# Mutating a minibinder against a protein-tyrosine-phosphatase

Target protein-tyrosine-phosphatase: MVQSVLMVCLGNICRSPTAEAVLRRMAADAGLRLQVDSAGTGGWHVDKPPHPPAIRAAAARGYDLSALRARQVTERDFSRFDLIVAMDRDNLATLERLRPAGSGARLRLLLDYAGAACGGEVPDPYFTGDYETALDLIEAGCAGLVEALRRGCATQPQ

Starting minibinder: QFNEQDLYQLKFFVYKVMKYSKDKKDLKFLMKKLEELEELAEKMDSGEFDEKSSEEVEEIIEEVIEVANQ

A model of the two together, with the target as the first chain:
């Protein structure tokens, strides 16, 4: 049973902190007791708050990111979390390379939970400028993830 | 001359240069250029982007290319 989820993107200032807040909200609304955190594969932004446009876009939908601070994924995260969810395939490839031998954490792509967007990626709005599309996809992925968690199938092979 | 999409493309270029940089001073310099590009994009949103802003973008391009070519 998955009780802890880590959301991962490149910088941990746009996509993954948004996904953390969205998942935390949706899981709570569904009555799930879930530990949620986020991290980046890169370390350039460590200790910085989320990027201001990401904070604004999330706040407009009722998600408060302002207290979150960027951190980099470590090998210990593969022991600390049951499920690690990547925003795109580059994130996923980096996580596979970092994974310690014998670790139990499952790695998944967020949009594999998102029905019609299954197999897609969340574009990095830091480089596209499009925070609304990223947030729409994050909400779709997180909704599907909550349903999979509720049914006990979040780590099943797809 | 420059639109907002151009500034986001330039941010992507800066980030690619950072990815392959091993020099700590170059990384600090490139991070500062990302911040400057963000400020310039905000000027476009507020209608404050002028010819001086355009010159700043061109200077950033030249400086980043110089780092990329070393």
């Amino acid at each position: 049973m998955v009780q802890s989820v880590l959301m991962v993107c490149l910088g941990n200032i746009c996509r993954s902190p948004t996904a953390e807040a969205v998942l935390r909200r949706m899981a709570a609304d569904a009555g799930l007791r879930l530990q949620v955190d986020s991290a980046g594969t890169g370390g350039w932004h460590v200790d910085k708050p989320p990027h201001p446009p990401a904070i604004r876009a999330a706040a407009a939908r009722g998600y408060d990111l302002s207290a979150l601070r960027a951190r980099q994924v470590t090998e210990r995260d593969f022991s600390r979390f049951d499920l690690i969810v990547a925003m795109d395939r580059d994130n996923l490839a980096t996580l596979e390379r970092l994974r310690p031998a014998g670790s139990g954490a499952r790695l998944r792509l967020l949009l594999d939970y998102a029905g019609a967007a299954c197999g897609g990626e969340v574009p990095d709005p830091y480089f596209t400028g499009d925070y609304e599309t990223a947030l729409d996809l994050i909400e779709a992925g997180c909704a599907g993830l909550v349903e999979a968690l509720r049914r006990g199938c979040a780590t099943q092979p797809q | 001359q420059f639109n907002e999409q151009d500034l986001y493309q330039l941010k992507f270029f800066v980030y690619k240069v950072m990815k392959y940089s091993k020099d700590k001073k170059d990384l600090k310099f490139l991070m500062k250029k990302l911040e400057e590009l963000e400020e310039l994009a905000e000027k476009m949103d507020s209608g404050e982007f002028d010819e001086k802003s355009s010159e700043e973008v061109e200077e950033i391009i030249e400086e980043v290319i110089e780092v990329a070519n070393q």

All structures and binding effects described here were predicted by computer rather than measured.

## L34F

The binder's Leu34, in helix 2, only grazed the target's Tyr126. The prediction marked L34F as probably a far worse binder, and the starting sequence remained the working design. The mutant could not be placed reliably on the target, so no contacts explained the loss.

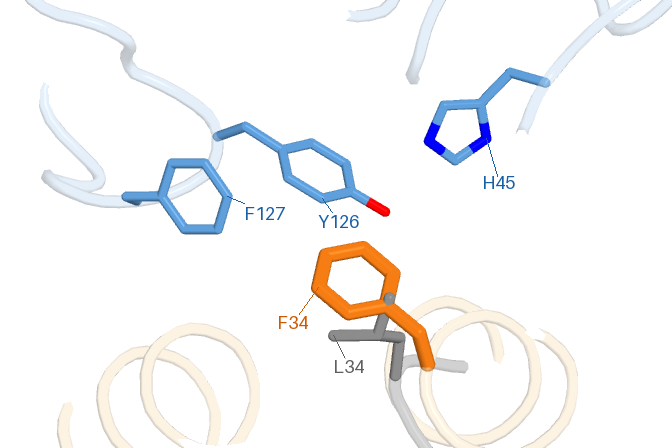
L34F near target His45, Tyr126 and Phe127, with the old side chain gray, the new one orange and target residues blue. In every panel, a dashed line is a polar contact in that particular model; the description keeps to bonds found in a majority of the models.

## Y8L and F12R

In binder helix 1, Tyr8 lay against the target's Phe127, Thr128 and Gly129, while binder Phe12 also touched Phe127. The double mutant's predicted binding outperformed the working design's, and both mutations were kept.

Leu8 retained target Phe127 and Gly129, and Arg12 still leaned on Phe127. Elsewhere, binder Glu42 gained a salt bridge to target Arg56, binder Met31 moved from target His45 to Trp44, and binder Glu38 switched its hydrogen bond from target His51 to Tyr126. The gain may have come from this resettling, and neither mutation could be credited alone.

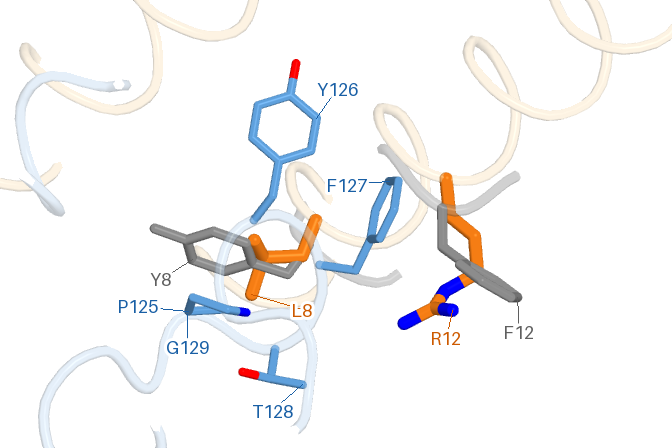
Y8L and F12R beside target residues Pro125 to Gly129.

## L27Q, E35D and E38F

In binder helix 2, Leu27 and Glu35 brushed the target's Trp44 and Lys48, respectively. Binder Glu38 touched target His51 and hydrogen-bonded to Tyr126. If these mutations went ahead, the working design was expected to be outperformed, so all three were adopted.

Gln27 and Asp35 remained marginal contacts, but Phe38 covered the target's His51, Pro52 and Pro53. Binder Met31 regained target His45, while binder Leu8 left target Phe127. Histidine and proline rings offer good packing surfaces for an aromatic side chain, a plausible source of the gain, although E38F was not tested alone.

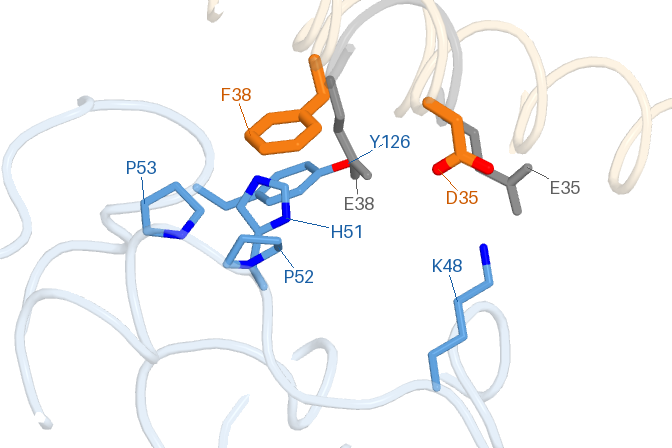
E38F and E35D with target Lys48, His51, Pro52, Pro53 and Tyr126.

## K11R, L34A and E42H

The binder's Lys11, in helix 1, hydrogen-bonded to the backbone of target Tyr126 and lay along Tyr126 and Phe127. Binder Leu34 grazed the same tyrosine, and binder Glu42 paired with target Arg56. With these mutations, predicted binding weakened sharply, and they were dropped. No dependable binding arrangement emerged. Removing the negative charge facing Arg56 may have contributed, but the effects could not be separated.

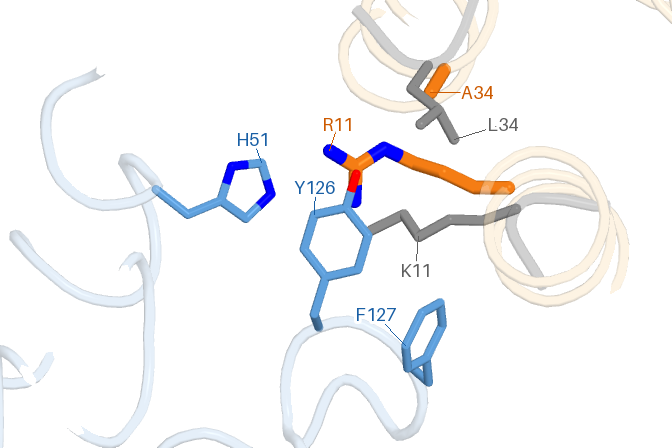
K11R and L34A, overlaid on the working design's pose, near target His51, Tyr126 and Phe127.

## Y15A and D35H

Tyr15, in binder helix 1, nestled among the target's Leu10, Trp44, His45, Tyr126 and Phe127 and hydrogen-bonded to His45. Binder Asp35 just reached target Lys48. As I read the prediction, this pair was a large loss for binding, and it was not kept. Neither new residue held a lasting contact, and the binder sat differently. Alanine's methyl group probably could not fill the space left by the ring.

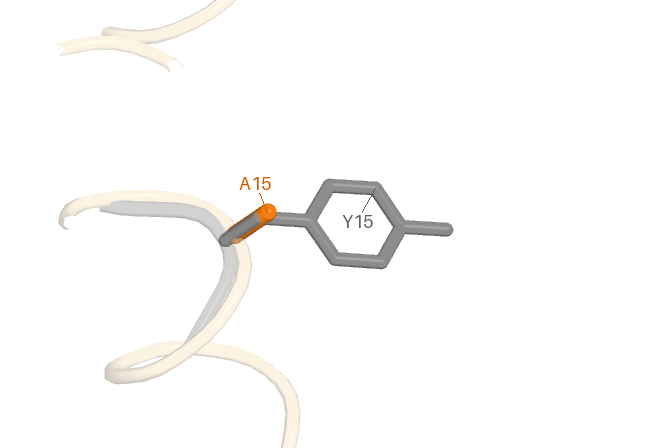
Y15A, with the earlier binder overlaid on the mutant's pose.

## Y15M

This mutation changed only binder Tyr15, amid the same largely aromatic target residues. The computed verdict was probably a far worse binder, so tyrosine stayed. The mutant had no trustworthy placement. Methionine is hydrophobic but has neither ring nor hydroxyl, which suggested that this site needed more than a greasy side chain.

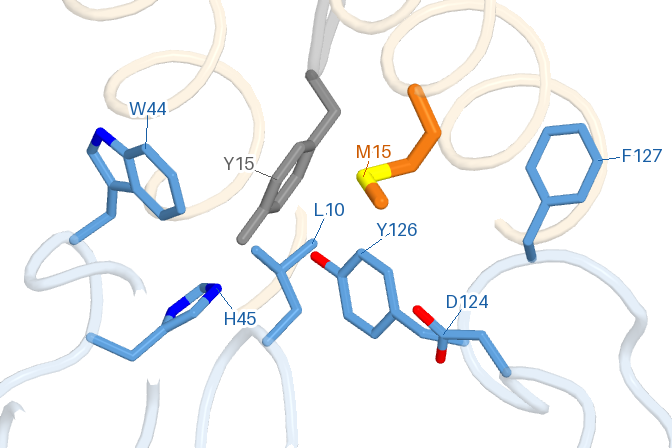
Y15M among target Leu10, Trp44, His45, Asp124, Tyr126 and Phe127.

## F38L and E42R

Binder Phe38 rested on target His51, Pro52 and Pro53, and binder Glu42 formed the salt bridge to target Arg56. This mutant's modelled binding underperformed the working design's, and it was set aside. Leu38 kept the phenylalanine's partners, whereas Arg42 made no stable contact. The likelier cause was therefore the charge reversal, which put a positive side chain near a positive target residue.

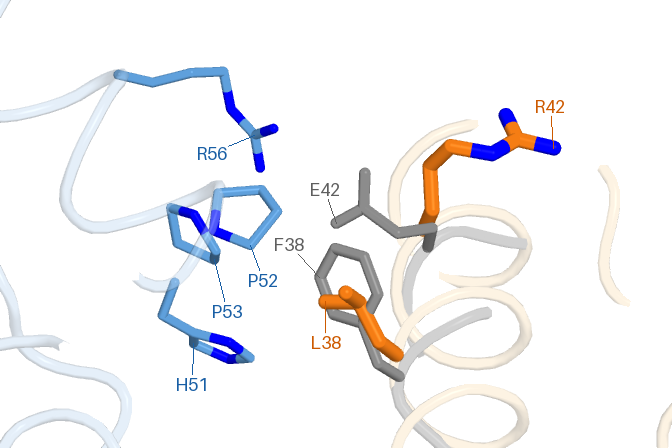
F38L and E42R with target His51, Pro52, Pro53 and Arg56.

## L8R, K11P and F38W

Binder Leu8 touched target Gly129, binder Lys11 held target Tyr126 and Phe127, and binder Phe38 covered target His51 to Pro53. Had these mutations gone ahead, the working design was predicted to remain by far the better binder, so it stood.

Arg8 still touched Gly129, and Trp38 kept its patch and added a hydrogen bond to His51. Pro11, however, retained only Phe127, and binder Lys19 lost target Trp44. Proline cannot supply lysine's hydrogen bond and tends to distort helices, making it the main suspect.

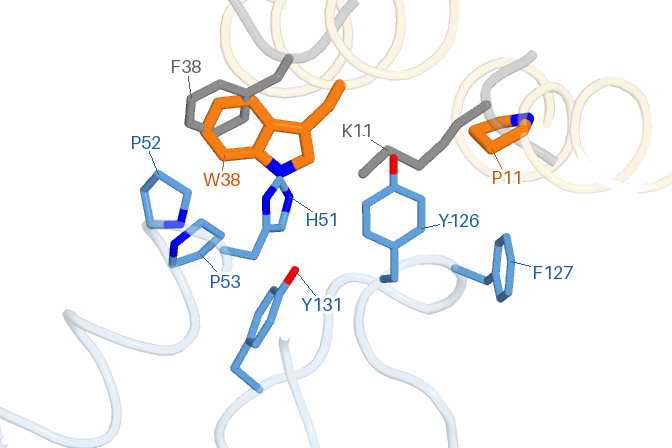
F38W and K11P with target His51, Pro52, Pro53, Tyr126, Phe127 and Tyr131.

## K11Y and D35L

Binder Lys11 bonded to the backbone of target Tyr126, while binder Asp35 lightly touched target Lys48. With this pair, computed binding weakened, and neither mutation was kept. The binder adopted another pose, in which neither new side chain engaged the target consistently. A rigid ring may have been unable to reproduce lysine's flexible reach, though D35L could also have contributed.

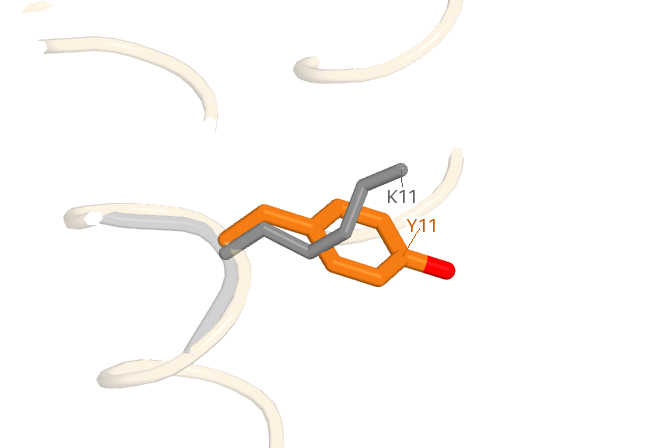
K11Y, with the earlier binder superimposed on the mutant's pose.

## E42D

This mutation shortened binder Glu42, the partner of target Arg56, by one methylene group. To my eye, the prediction showed a heavy loss for binding, and glutamate stayed. No reliable complex was obtained. Because the charge was unchanged, the result suggested that the salt bridge also depended on reach.

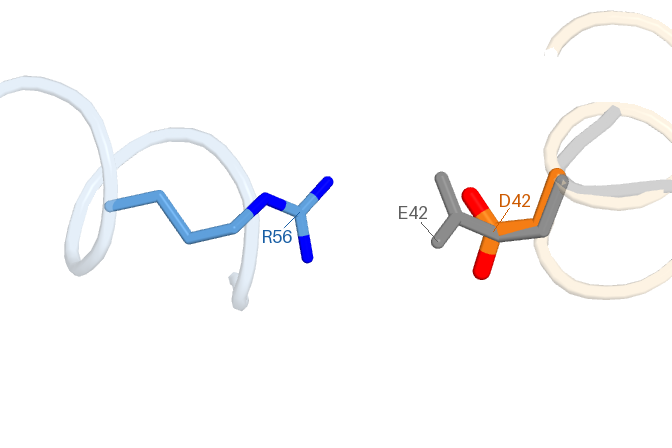
E42D, overlaid on the working design's pose, beside target Arg56.

## M31V

Met31, in binder helix 2, lay against the target's His45. The prediction labelled M31V as probably a better binder, and it joined the working design. Val31 touched target Trp44 and Lys48 instead. Binder Gln27 also settled onto Trp44, while binder Leu8 lost target Gly129. The compact side chain may have let helix 2 fit more snugly against this target loop.

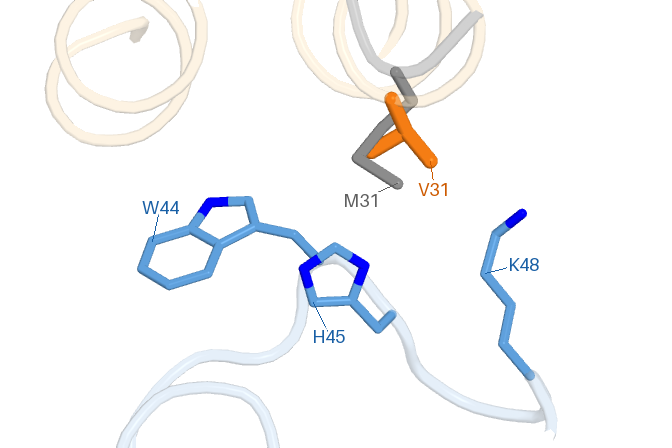
M31V with target Trp44, His45 and Lys48.

## M18L

Met18, in binder helix 1, rested on the target's Trp44. The M18L mutant's predicted binding roughly paralleled that of the working design, which kept its methionine. Leu18 touched the same tryptophan, so a similarly sized hydrophobic side chain apparently sufficed.

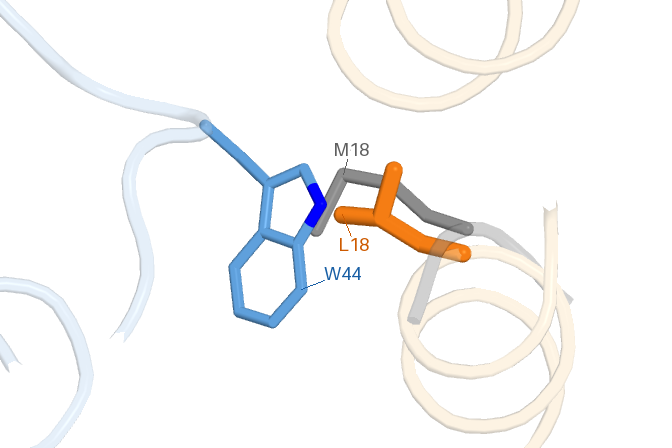
M18L beside target Trp44.

## F29I

Phe29, in binder helix 2, had no persistent contact with the target. If F29I went ahead, the working design was expected to be roughly matched as a binder, and it was left unchanged. Ile29 also stayed out of the interface, which probably explained the indifference.

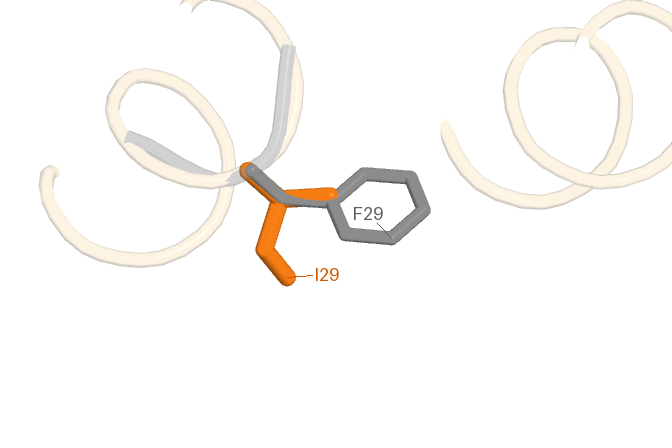
F29I on the binder.

## K11I, F13E and M18L

In binder helix 1, Lys11 engaged target Tyr126 and Phe127. Binder Phe13 had no regular partner, and binder Met18 touched target Trp44. With all three mutated, predicted binding fell steeply, and the mutant was discarded.

Ile11 kept the packing but lost the hydrogen bond, Glu13 remained unengaged, and Leu18 still met Trp44. Binder Val31 lost that tryptophan, and binder Phe38 traded the target's Pro52 and Pro53 for Tyr126. Since M18L alone had been about neutral, suspicion fell on the other two mutations.

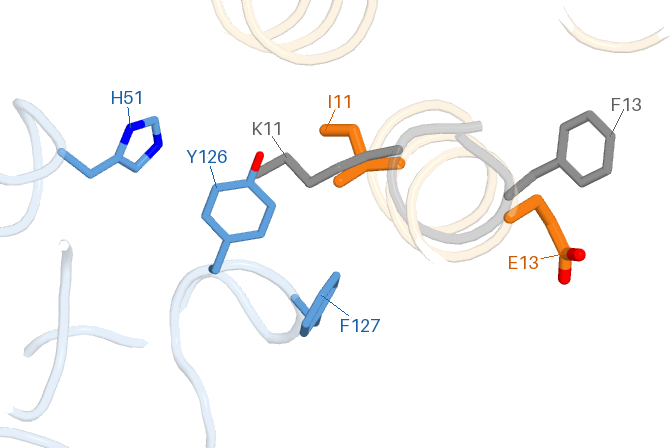
K11I and F13E with target His51, Tyr126 and Phe127.

## K11I

Here binder Lys11, with its bond to the backbone of target Tyr126, was replaced alone. The way I saw it, K11I was a large predicted loss for binding, and lysine stayed. Ile11 still touched target Tyr126 and Phe127 but made no hydrogen bond, and binder Val31 again lost target Trp44. Packing apparently could not substitute for lysine's amino group.

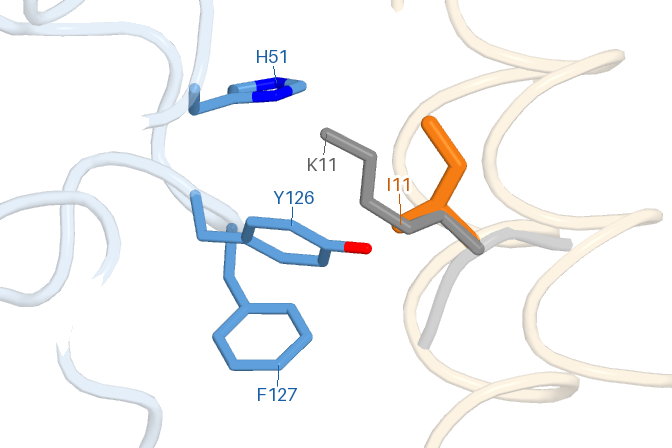
K11I near target His51, Tyr126 and Phe127.

## K11I and K19M

This mutant replaced the same lysine, along with Lys19 of binder helix 1, which lay on target Trp44. It was predicted to be probably a worse binder, and the working design stood.

Ile11 again packed without the hydrogen bond, Met19 kept Trp44, and binder Phe38 slid from target Pro52 and Pro53 toward Tyr126. The loss was milder than with K11I alone, so methionine may have compensated partly, although the contacts did not show how.

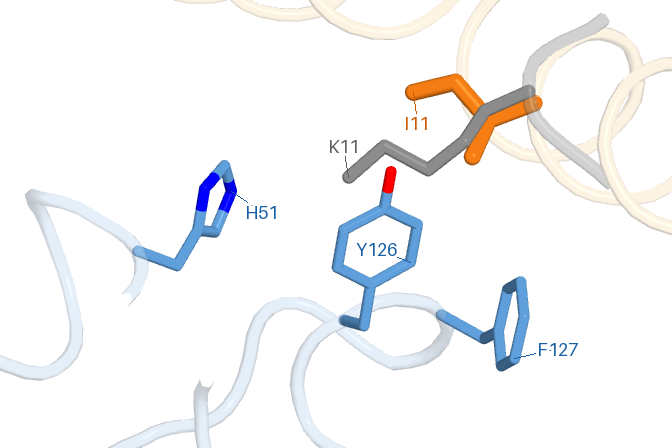
K11I in the double mutant, with target His51, Tyr126 and Phe127.

## The final design and what the target wants

The best design carried Y8L, F12R, L27Q, M31V, E35D and E38F. It had a confidently modelled interface and was predicted to bind far better than the start.

Final sequence: QFNEQDLLQLKRFVYKVMKYSKDKKDQKFLVKKLDELFELAEKMDSGEFDEKSSEEVEEIIEEVIEVANQ

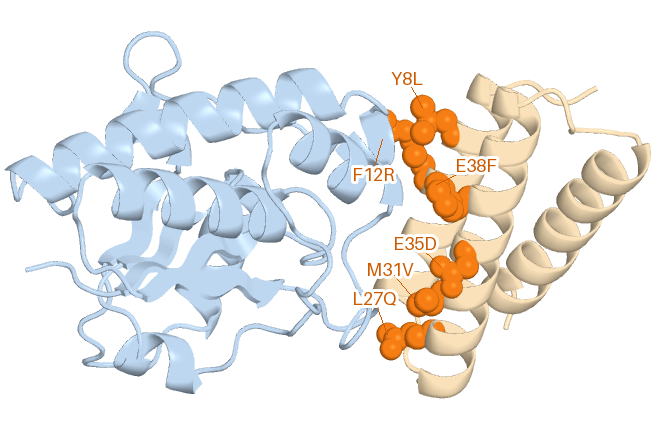
The final complex, with the target pale blue, the binder pale orange and side chains that differ from the start as orange spheres.

On binder helix 1, the predictions favored side chains that both packed and hydrogen-bonded: Lys11 against target Tyr126 and Phe127, and Tyr15 among target Leu10, Trp44, His45, Tyr126 and Phe127. Binder Leu8 and Arg12 both touched Phe127 in the final model, with Arg12 also bonding to its backbone. Binder position 18 accepted methionine or leucine against target Trp44, which binder Lys19 and Gln27 also touched.

On binder helix 2, they favored a compact valine at 31 against target Trp44 and Lys48, a hydrophobic group such as phenylalanine at 38 over target His51 to Pro53, and glutamate at 42 for target Arg56. Binder Asp35 formed another salt bridge, to target Lys48, in the final model.

The predictions argued against replacing the binder's Lys11 or Tyr15, putting phenylalanine at 34, shortening Glu42 and, probably, removing or reversing its charge.